An antibody Fv modelled on an IclR family transcriptional regulator from Burkholderiales

A single arginine, in a loop beside a patch of helices, was the most distinctive residue of the site studied here: a full positive charge within reach of both antibody chains. The target was an IclR family transcriptional regulator from Burkholderiales, shown as a sequence that may be one domain of the protein. Regulators of this family are bacterial proteins that bind DNA and control gene expression. Nothing here was measured at the bench; the structures and the binding effects were both computational predictions.

Target sequence: MAAEKTPSLPSHTKKTCELFRLLAGYDHVGLAPGEIAKALGVGAPWVSVNLPLLAELDFVERIPDTPRWRLGVTFIRIANTAFSANADAQGALQQRMRNMSTSF

Starting antibody, VH and VL: VH: QVQLVQSGAEVKKPGASVKVSCKASGYTFTMDEIHWVRQAPGQGLEYMGWIDGKDGKTNYAQKFQGRVTMTRDTSISTVYMEVRRLRSDDTAVYYCATISPFDDVWGQGTLVTVSS VL: DIVMTQSPSSLSASVGDRVTITCRASQNVYNAVHWYQHEPGKAPKLLIYANKPYQGGVTSRFSGSGSGTDFTLTISTLQPEDFATYYCLQGYSPVRTFGGGTKVDIK

The two are predicted to dock like this:
């Protein structure tokens, strides 16, 4: 009998992905730990354990002088790296085209 | 369900201090900040500041810096807001509140009357 | 502290009218503006949080819009229960700030 199960994300991984999408919706206000727990349908320990660990990797950060959390700089760095790589590829192509169009 | 219950009305003389309590029930006290807002008779809402129930950090609006102190007692899930050197224009209803996309909870308000 | 300048300070309207209320922030607050409805003798009621409807529920005739420094609360079809005072609140800085309020009276 072939297996009928389709693989799914473990609950912890799914909640972590949902956390990032949630914080993006409130990035300039941030969300307090109780707000996060309520929105994700998780207990307070999930937030208190996991957000500091994610912060060690700069995926989330506590807003200075508040108890609130927002997306960390890692998301910006990832996006900028991807955009820069695309811009570099376009720039390199344009430089190559300029070089091919000039005579000695 | 989150509820905020405040202490009763107070009558004070100018120059005195008042300390209003706000007891939280429900789970969120030690995770989230509690905000204080007042409304003087015939006036709009005026933001005063907040306290984090977990670590006791505070932030005060500039107008109240130096006259207002917020504290908490985590053992009874209660925050306090104290206004010193009261003046007649401090007569207002004082509210504790959440400011949250998921919980819109306000205390019942505490009328503080400052009169000679 | 960030200043929120709210206008008009009052207006008169009839049931069924479309009502708009504006707030201007003294600096960029992105989308971090909340809107409250306040009836005398009651606690304020959250309508809009960070330009999105309050998650606990709010009727669809209320909407918030704007970004940066200019923000608008719109009531698409005014109902009898909507005659109240409305306040914007910026949530960008650690110290929040209310606008001066807009009283909506029956015409």
């Amino acid at each position: 009998m072939a297996a009928e199960k389709t693989p799914s994300l473990p609950s912890h991984t799914k909640k972590t992905c949902e956390l990032f999408r949630l914080l993006a919706g409130y990035d300039h206000v941030g969300l307090a730990p109780g707000e996060i727990a309520k929105a994700l349908g998780v207990g307070a320990p999930w937030v208190s354990v996991n957000l500091p660990l994610l912060a060690e990797l700069d995926f989330v950060e506590r807003i200075p002088d508040t108890p609130r959390w927002r997306l960390g700089v890692t998301f910006i760095r990832i996006a900028n790296t991807a955009f820069s790589a695309n811009a570099d590829a376009q720039g390199a192509l344009q430089q190559r085209m300029r070089n091919m169009s000039t005579s000695f | 369900q989150v509820q905020l219950v405040q202490s009763g009305a107070e009558v004070k003389k100018p120059g005195a201090s008042v300390k209003v309590s706000c007891k939280a029930s429900g789970y969120t006290f030690t995770m989230d900040e509690i905000h204080w807002v007042r409304q003087a008779p015939g006036q709009g809402l005026e933001y005063m500041g907040w306290i984090d129930g977990k670590d006791g950090k505070t932030n005060y609006a500039q107008k109240f810096q130096g006259r207002v102190t917020m504290t908490r007692d985590t053992s009874i899930s209660t925050v306090y807001m104290e206004v010193r050197r009261l003046r007649s224009d401090d007569t207002a209803v004082y509210y504790c509140a959440t400011i949250s996309p998921f919980d819109d909870v306000w205390g019942q308000g505490t009328l503080v009357t400052v009169s000679s | 502290d960030i200043v929120m300048t709210q206008s008009p300070s009052s207006l008169s309207a009839s049931v069924g009218d479309r009502v708009t209320i504006t707030c201007r922030a003294s600096q960029n607050v992105y989308n971090a503006v909340h809107w409250y409805q306040h009836e005398p003798g009651k606690a304020p009621k959250l309508l809009i949080y960070a330009n999105k409807p309050y998650q606990g529920g709010v009727t669809s005739r209320f909407s918030g819009s704007g970004s940066g420094t200019d923000f608008t609360l719109t009531i698409s079809t005014l109902q009898p229960e909507d005659f109240a005072t409305y306040y914007c609140l910026q949530g960008y800085s650690p110290v929040r700030t209310f606008g001066g309020g807009t009283k909506v009276d029956i015409k």

Residues were numbered sequentially along each chain shown, not by an antibody scheme. Antibody residues carry the label VH or VL, and the others belong to the target. The arginine was R68, at the end of a loop that also held P64, D65, T66 and P67. Helix residues G25, Y26, H28 and V29 lay mostly under VL, while G34, E35, K38, A39 and A44 lay mostly under VH. In the starting model VH E33 formed a salt bridge with R68, and VH D103 formed another with K38. Each design below was compared with the working design, the best found so far, and replaced it only when predicted to bind better.

The first design combined three VL swaps, V29I, P94T and R96W. VL V29, in CDR-L1, had no steady contact with the target. In CDR-L3, VL P94 packed on T66, and VL R96 sat near R68, a like charge. The design was a better predicted binder and became the working design. VL T94 made only loose contact with P64, D65 and T66, and VL W96 grazed V29 and R68. Relief of the repulsion between the two arginines was a plausible reason, though the three swaps were not separated.

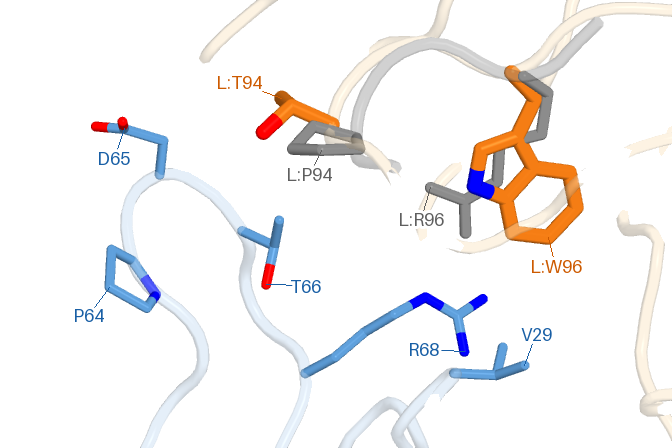
Close-up of VL P94T and R96W, with old side chains in gray, new ones in orange and target residues V29, P64, D65, T66 and R68 in blue. Dashes in these pictures mark polar contacts in a single prediction; the text goes by what most predictions agree on, which may be fewer bonds.

Next came a lone swap in CDR-L1, VL N31D, at a residue that lightly touched H28. Predicted binding was improved, and the swap was carried forward. VL D31 still only brushed H28, but VL K52 now packed on G25 and VL Y92 on H28, while VH M31 lost its packing on P33, G34 and A44. A negative charge near a histidine, which can carry positive charge, may have helped.

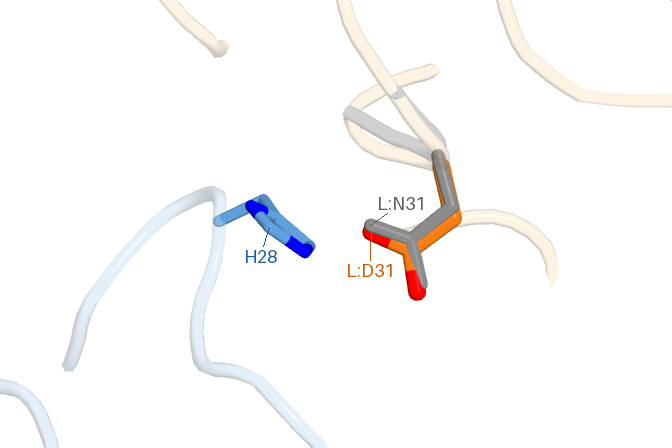
Close-up of VL N31D beside target residue H28.

The following design joined VH E33D, VH K57L and VL D31S. VH E33 packed on P67 and R68 and held the salt bridge with R68, VH K57 in CDR-H2 packed on D65, and VL D31 touched H28 lightly. The calculation strongly disfavored the combination, and the working design stayed as it was. VH D33 kept the salt bridge but lost the packing, VH L57 packed on T66 instead of D65, and VL S31 had no steady contact. Leucine also gave up a positive charge beside an aspartate, a likely part of the cost.

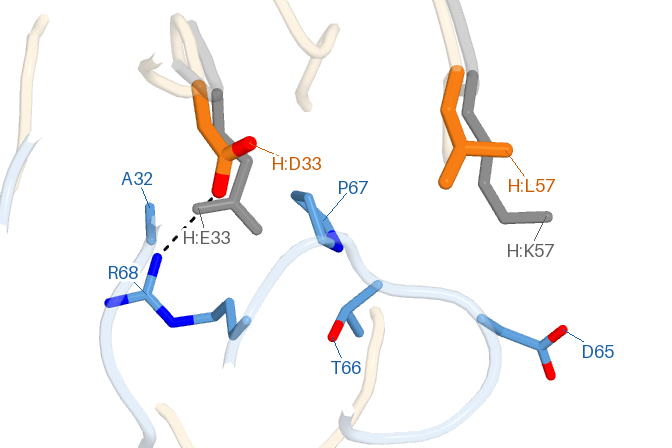
Close-up of VH E33D and K57L with target residues A32, D65, T66, P67 and R68.

Another design carried VH E33R with VL A32L and G91N. VH E33 was the partner of R68, VL A32 packed on H28, and VL G91 made slight contact with H28 and V29. The combination was predicted to be highly deleterious and was not kept. The model no longer placed the antibody with confidence, so no new contacts could be read. Setting an arginine against R68 would replace attraction with repulsion, a likely contributor, but the two VL swaps could not be cleared of blame.

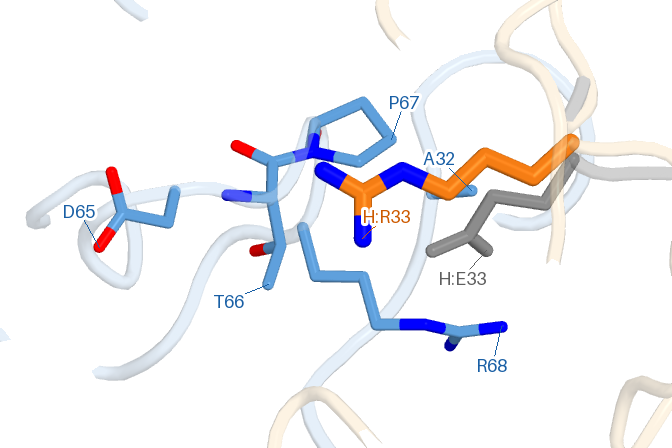
Close-up of VH E33R, with the variant laid onto the earlier design's pose, near target residues A32, D65, T66, P67 and R68.

VL Y49W was then tried alone. This framework tyrosine packed on Y26 and V29. The swap made a poorer predicted binder, and the tyrosine was retained. VL W49 kept both contacts and added R68, and VL W96 also packed on V29 and R68. In exchange, VH P101 lost Y26 and L31, and VL A50 lost Y26. The larger tryptophan probably gained its own contacts at its neighbors' expense.

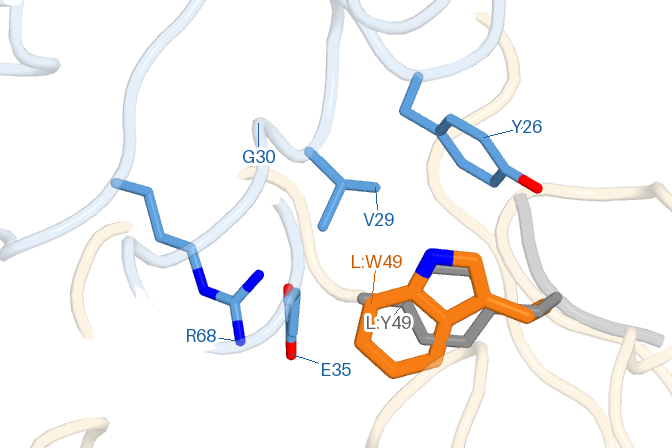
Close-up of VL Y49W with target residues Y26, V29, G30, E35 and R68.

VH I99F, VL I29V and VL Y30D were tested together. VH I99 made slight contact with E35, VL I29 had no steady contact, and VL Y30 packed on H28. Predicted binding was greatly reduced, and none of the three was adopted. The complex could not be modelled reliably, which left the new contacts unknown. Loss of the aromatic ring facing H28 was one plausible cause among the three swaps.

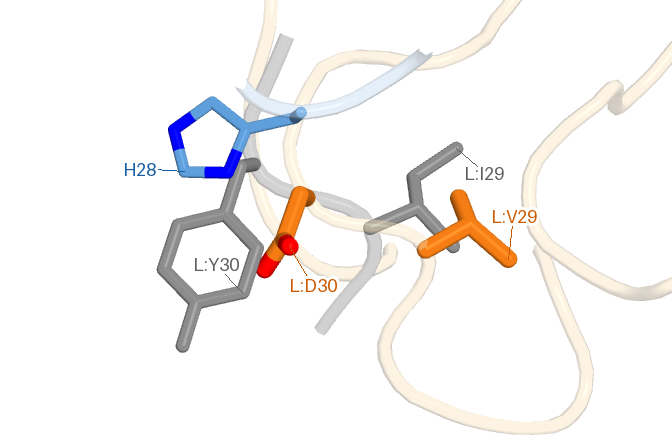
Close-up of VL Y30D and I29V with target residue H28.

The next design changed three VH residues: D32P, E33Y and S100V. VH D32 packed on A32 and its side chain hydrogen-bonded to the backbone of G34, VH E33 bridged to R68, and VH S100 packed on E35. This was a far poorer predicted binder, and the working design stood. Again no dependable binding pose emerged. Tyrosine cannot supply the negative charge that faced R68, which may account for part of the loss.

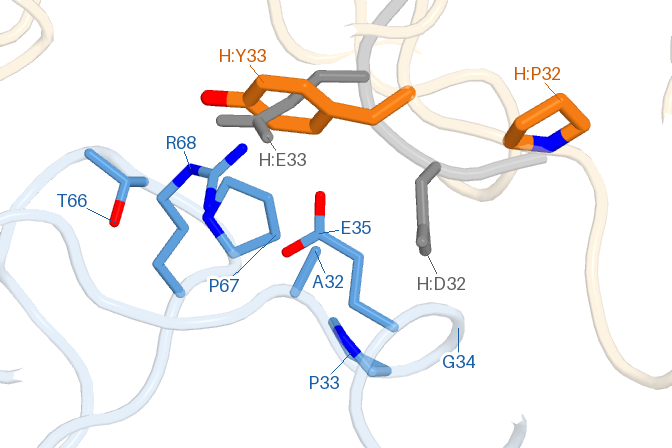
Close-up of VH E33Y and D32P, with the variant laid onto the earlier design's pose, near target residues A32, P33, G34, E35, T66, P67 and R68.

VH D32E, VL Y30K and VL G91I formed the next combination. VH D32 held its contacts with A32 and G34, VL Y30 packed on H28, and VL G91 lightly touched H28 and V29. The calculation disfavored it heavily, so it was set aside. The predicted placement was too uncertain to interpret. Lysine lacked the aromatic face of VL Y30 and brought a positive charge toward a histidine, a possible but unisolated reason.

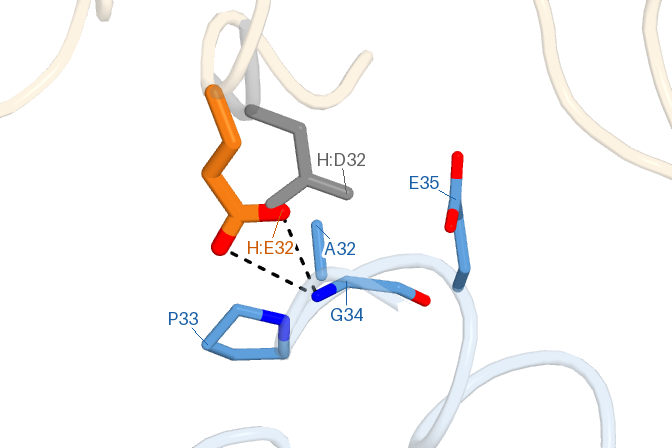
Close-up of VH D32E with target residues A32, P33, G34 and E35.

VH T28N was a single swap at the edge of CDR-H1, where the threonine had no steady contact. Predicted binding was essentially unchanged, and the swap was not carried forward. VH N28 grazed A44, and VH M31 regained packing on G34. So light a contact at the rim would be expected to matter little.

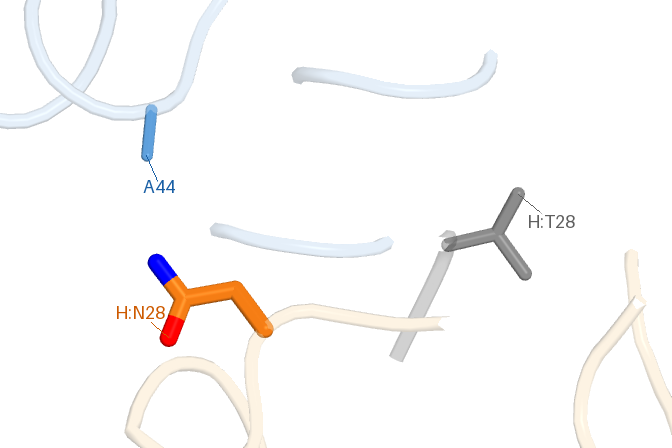
Close-up of VH T28N beside target residue A44, with the old binder laid onto the new pose.

Four swaps came next: VH T30D, VH E33D, VL D31A and VL A32W. VH T30 lightly touched G34, VH E33 bridged to R68, VL D31 brushed H28, and VL A32 packed on H28. Together they were predicted to be strongly deleterious, and the working design was kept. The model gave no trustworthy arrangement of the two proteins. Tryptophan is far larger than alanine and may have crowded the contact with H28, but nothing separated its effect from the others.

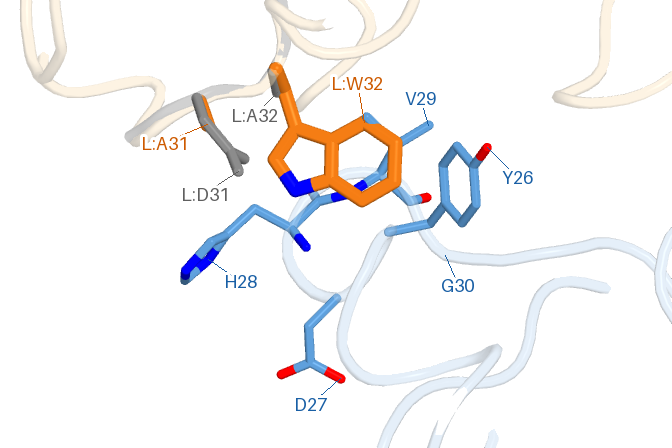
Close-up of VL A32W and D31A, with the variant laid onto the earlier design's pose, near target residues Y26, D27, H28, V29 and G30.

VH I34M, VH F102Y and VL A32W were then combined. VH I34 had no steady contact, VH F102 packed on Y26, E35, K38 and A39, and VL A32 packed on H28. The result was a much poorer predicted binder, and all three swaps were dropped. With no reliable pose, the contacts did not explain the loss. The added hydroxyl of VH Y102 and the bulk of VL W32 were both suspects.

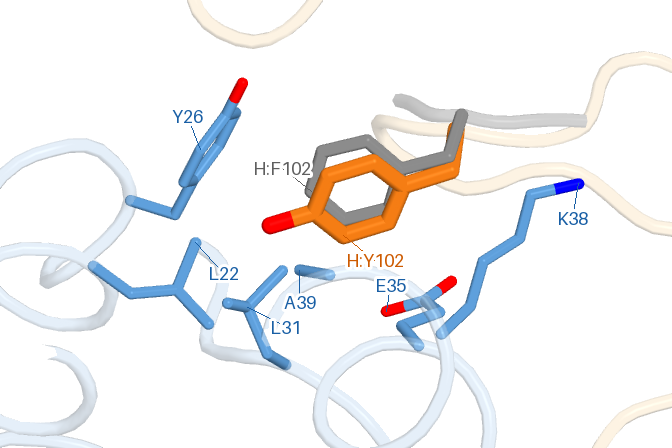
Close-up of VH F102Y, with the variant laid onto the earlier design's pose, near target residues L22, Y26, L31, E35, K38 and A39.

VL T94P restored the starting residue at a position that touched P64, D65 and T66 only loosely. The swap was predicted to be neutral, and the threonine stayed. VL P94 packed on D65 and T66, and VL Q55 gained a hydrogen bond to Y26, yet these additions brought no predicted benefit. The contacts did not show why.

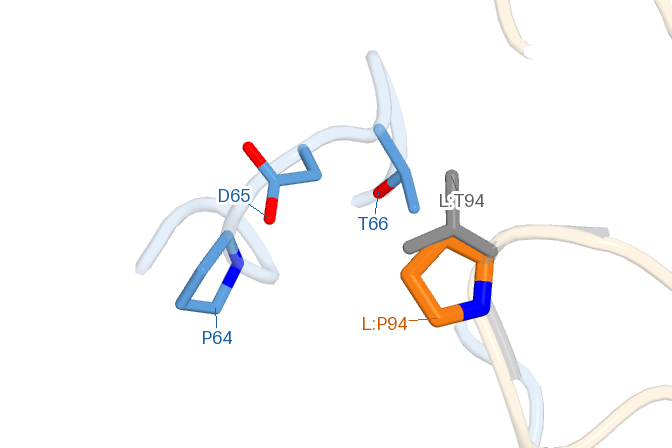
Close-up of VL T94P with target residues P64, D65 and T66.

VH N59Y, VH S100I, VL D31E and VL G91P were introduced together. The side chain of VH N59 hydrogen-bonded to the backbone of D65, VH S100 packed on E35, VL D31 brushed H28, and VL G91 lightly touched H28 and V29. Predicted binding fell sharply, and the working design was unaltered. The binding mode could not be resolved with confidence. Isoleucine offers E35 no polar group, one possible weakness among four.

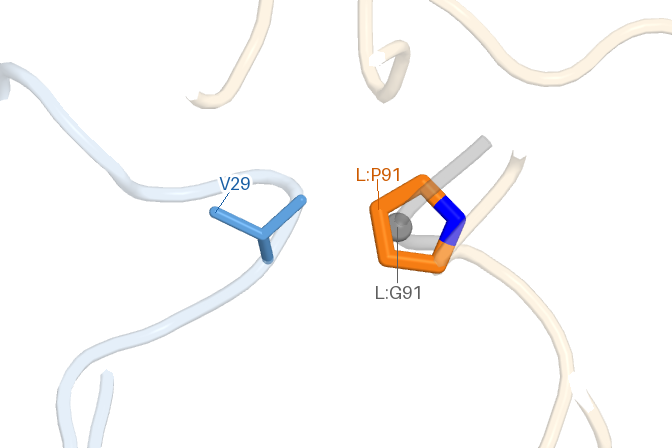
Close-up of VL G91P with target residue V29.

VL D31S was next examined by itself, at the aspartate that lightly touched H28. It was a poorer predicted binder, and the aspartate remained. VL S31 had no steady contact. VH M31 packed on G34 and A44 and VL Y49 hydrogen-bonded to R68, but VL A32 lost H28 and VL K52 lost its packing on G25. Loss of negative charge near H28 fitted both this result and the earlier gain from N31D.

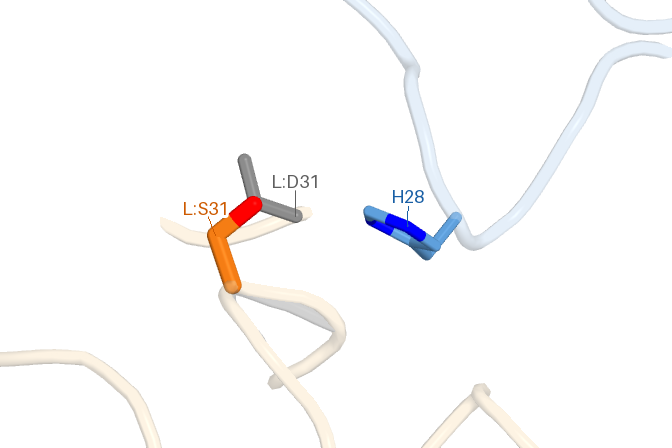
Close-up of VL D31S beside target residue H28.

A four-swap VH design carried T28N, M31E, D32V and G53P. VH T28, M31 and G53 had no steady contacts, while VH D32 packed on A32 and hydrogen-bonded to the backbone of G34. The calculation favored this design, which became the working design. VH E31 packed on A44 and formed a backbone-to-backbone hydrogen bond with G34, VH V32 packed on G34, and VH S100 gained a hydrogen bond to E35. VH N28 grazed A44, and VH P53 had no steady contact. Removing the negative charge of VH D32 near E35 may have helped, though the gain belonged to the set.

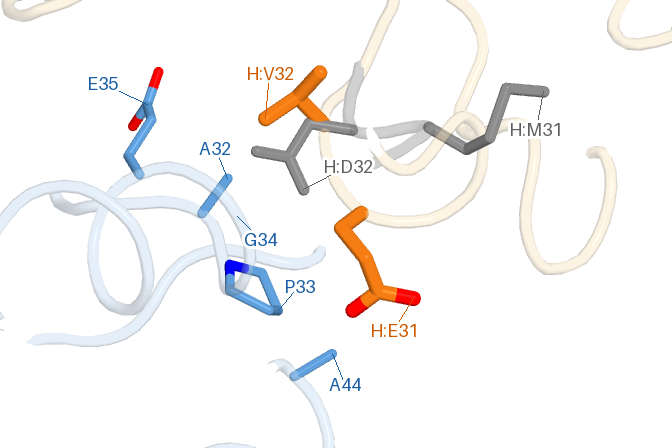
Close-up of VH D32V and M31E with target residues A32, P33, G34, E35 and A44.

VH E33D, VH D103W and VL K52L followed. VH E33 bridged to R68, VH D103 bridged to K38, and VL K52 packed on G25 and Y26 while its side chain hydrogen-bonded to the backbone of G25. Predicted binding was reduced, and the working design was retained. VH D33 kept its salt bridge and packed on P67 but lay close to E35, a like charge. VH W103 packed on G34, E35 and K38, and VL L52 packed only on Y26. Neither replacement could supply the lost polar interaction, a likely cost.

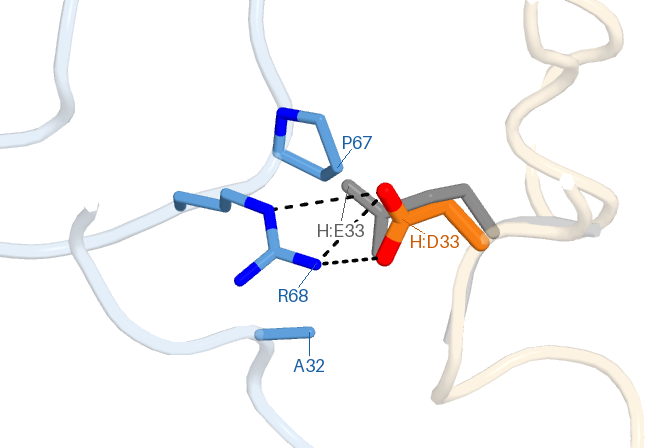
Close-up of VH E33D with target residues A32, P67 and R68.

VH S100W, VL D31Y and VL Y49V were then joined. VH S100 hydrogen-bonded to E35, VL D31 lightly touched H28, and VL Y49 packed on Y26 and V29. The set was predicted to be severely deleterious and was rejected. No pose could be trusted. Valine lacked the aromatic surface of VL Y49, and tryptophan was far bulkier than serine; either might have contributed.

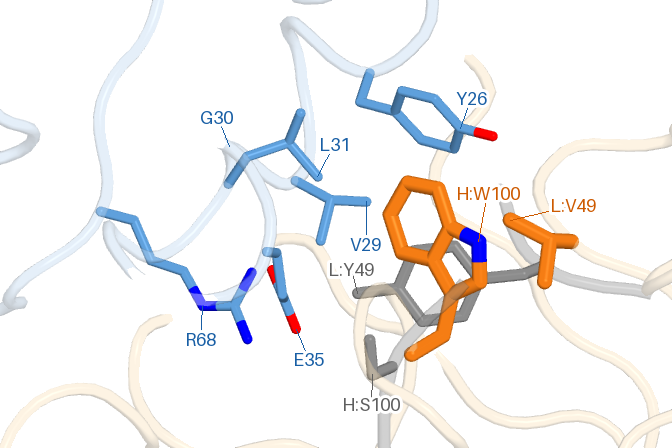
Close-up of VH S100W and VL Y49V, with the variant laid onto the earlier design's pose, near target residues Y26, V29, G30, L31, E35 and R68.

Another design combined VH E31D, VH W50D, VH D52G and VL T94I. VH E31 had its backbone hydrogen bond with G34 and packed on A44, VH W50 packed on T66 and P67, VH D52 packed on P67, and VL T94 made loose contact with P64, D65 and T66. It was a far poorer predicted binder and was not adopted. VH D31 kept the backbone bond but packed on P33 rather than A44, VH D50 and G52 had no steady contacts, and VL I94 packed on D65. The loss of VH packing against the T66 and P67 loop was the likeliest reason.

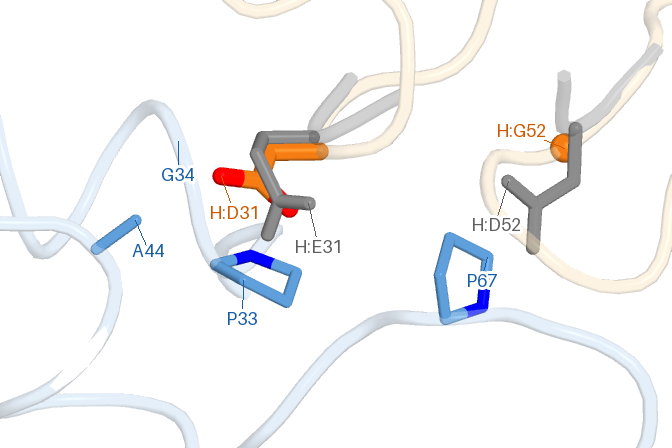
Close-up of VH E31D and D52G with target residues P33, G34, A44 and P67.

The best predicted binder overall was therefore the design carrying VL V29I, N31D, P94T and R96W with VH T28N, M31E, D32V and G53P. It ranked far above the starting antibody by calculation, and its interface was modelled with confidence.

Best design, VH and VL: VH: QVQLVQSGAEVKKPGASVKVSCKASGYNFTEVEIHWVRQAPGQGLEYMGWIDPKDGKTNYAQKFQGRVTMTRDTSISTVYMEVRRLRSDDTAVYYCATISPFDDVWGQGTLVTVSS VL: DIVMTQSPSSLSASVGDRVTITCRASQNIYDAVHWYQHEPGKAPKLLIYANKPYQGGVTSRFSGSGSGTDFTLTISTLQPEDFATYYCLQGYSTVWTFGGGTKVDIK

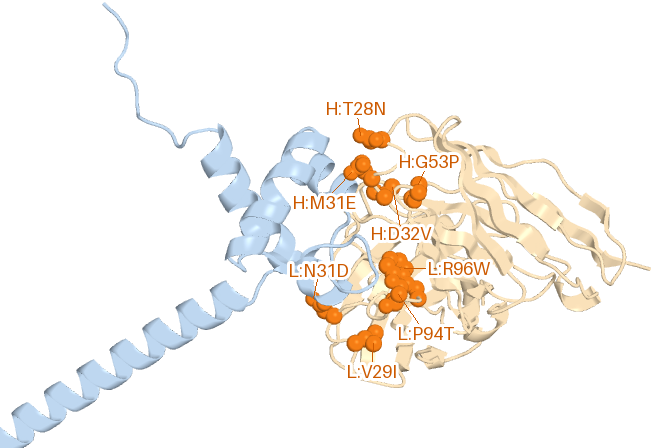
The whole complex, with the target in pale blue, the binder in pale orange and the side chains that differ from the start as orange spheres.

For this target, the predictions favored an interface anchored by charge and filled by aromatic rings. At VH 33 they favored glutamate facing R68; aspartate, arginine and tyrosine all appeared only in losing combinations, so their separate costs stayed uncertain. VH D103 paired with K38 and VH K57 with D65, and the designs that removed either charge fared worse. VH W50 and D52 covered the T66 and P67 loop, VH P101 and F102 packed along the helix side, and a small polar serine suited VH 100 beside E35. At VH 31 and 32, glutamate and valine were favored as part of a set.

On VL, aromatic side chains were favored at 30 and 49, near Y26, H28 and V29. Only Y49W was tested alone, and it showed that a larger ring was not better. A small residue at VL 32, glycine at VL 91 and lysine at VL 52 were also best left in place, on evidence from combinations only. Aspartate at VL 31 had the clearest support, since it was favored over both asparagine and serine in single swaps. VL 94 tolerated threonine or proline, and VH 28 accepted threonine or asparagine. The predictions advised against placing positive charge near R68, giving up the salt bridges, or forcing bulk into the tight VL contacts around H28.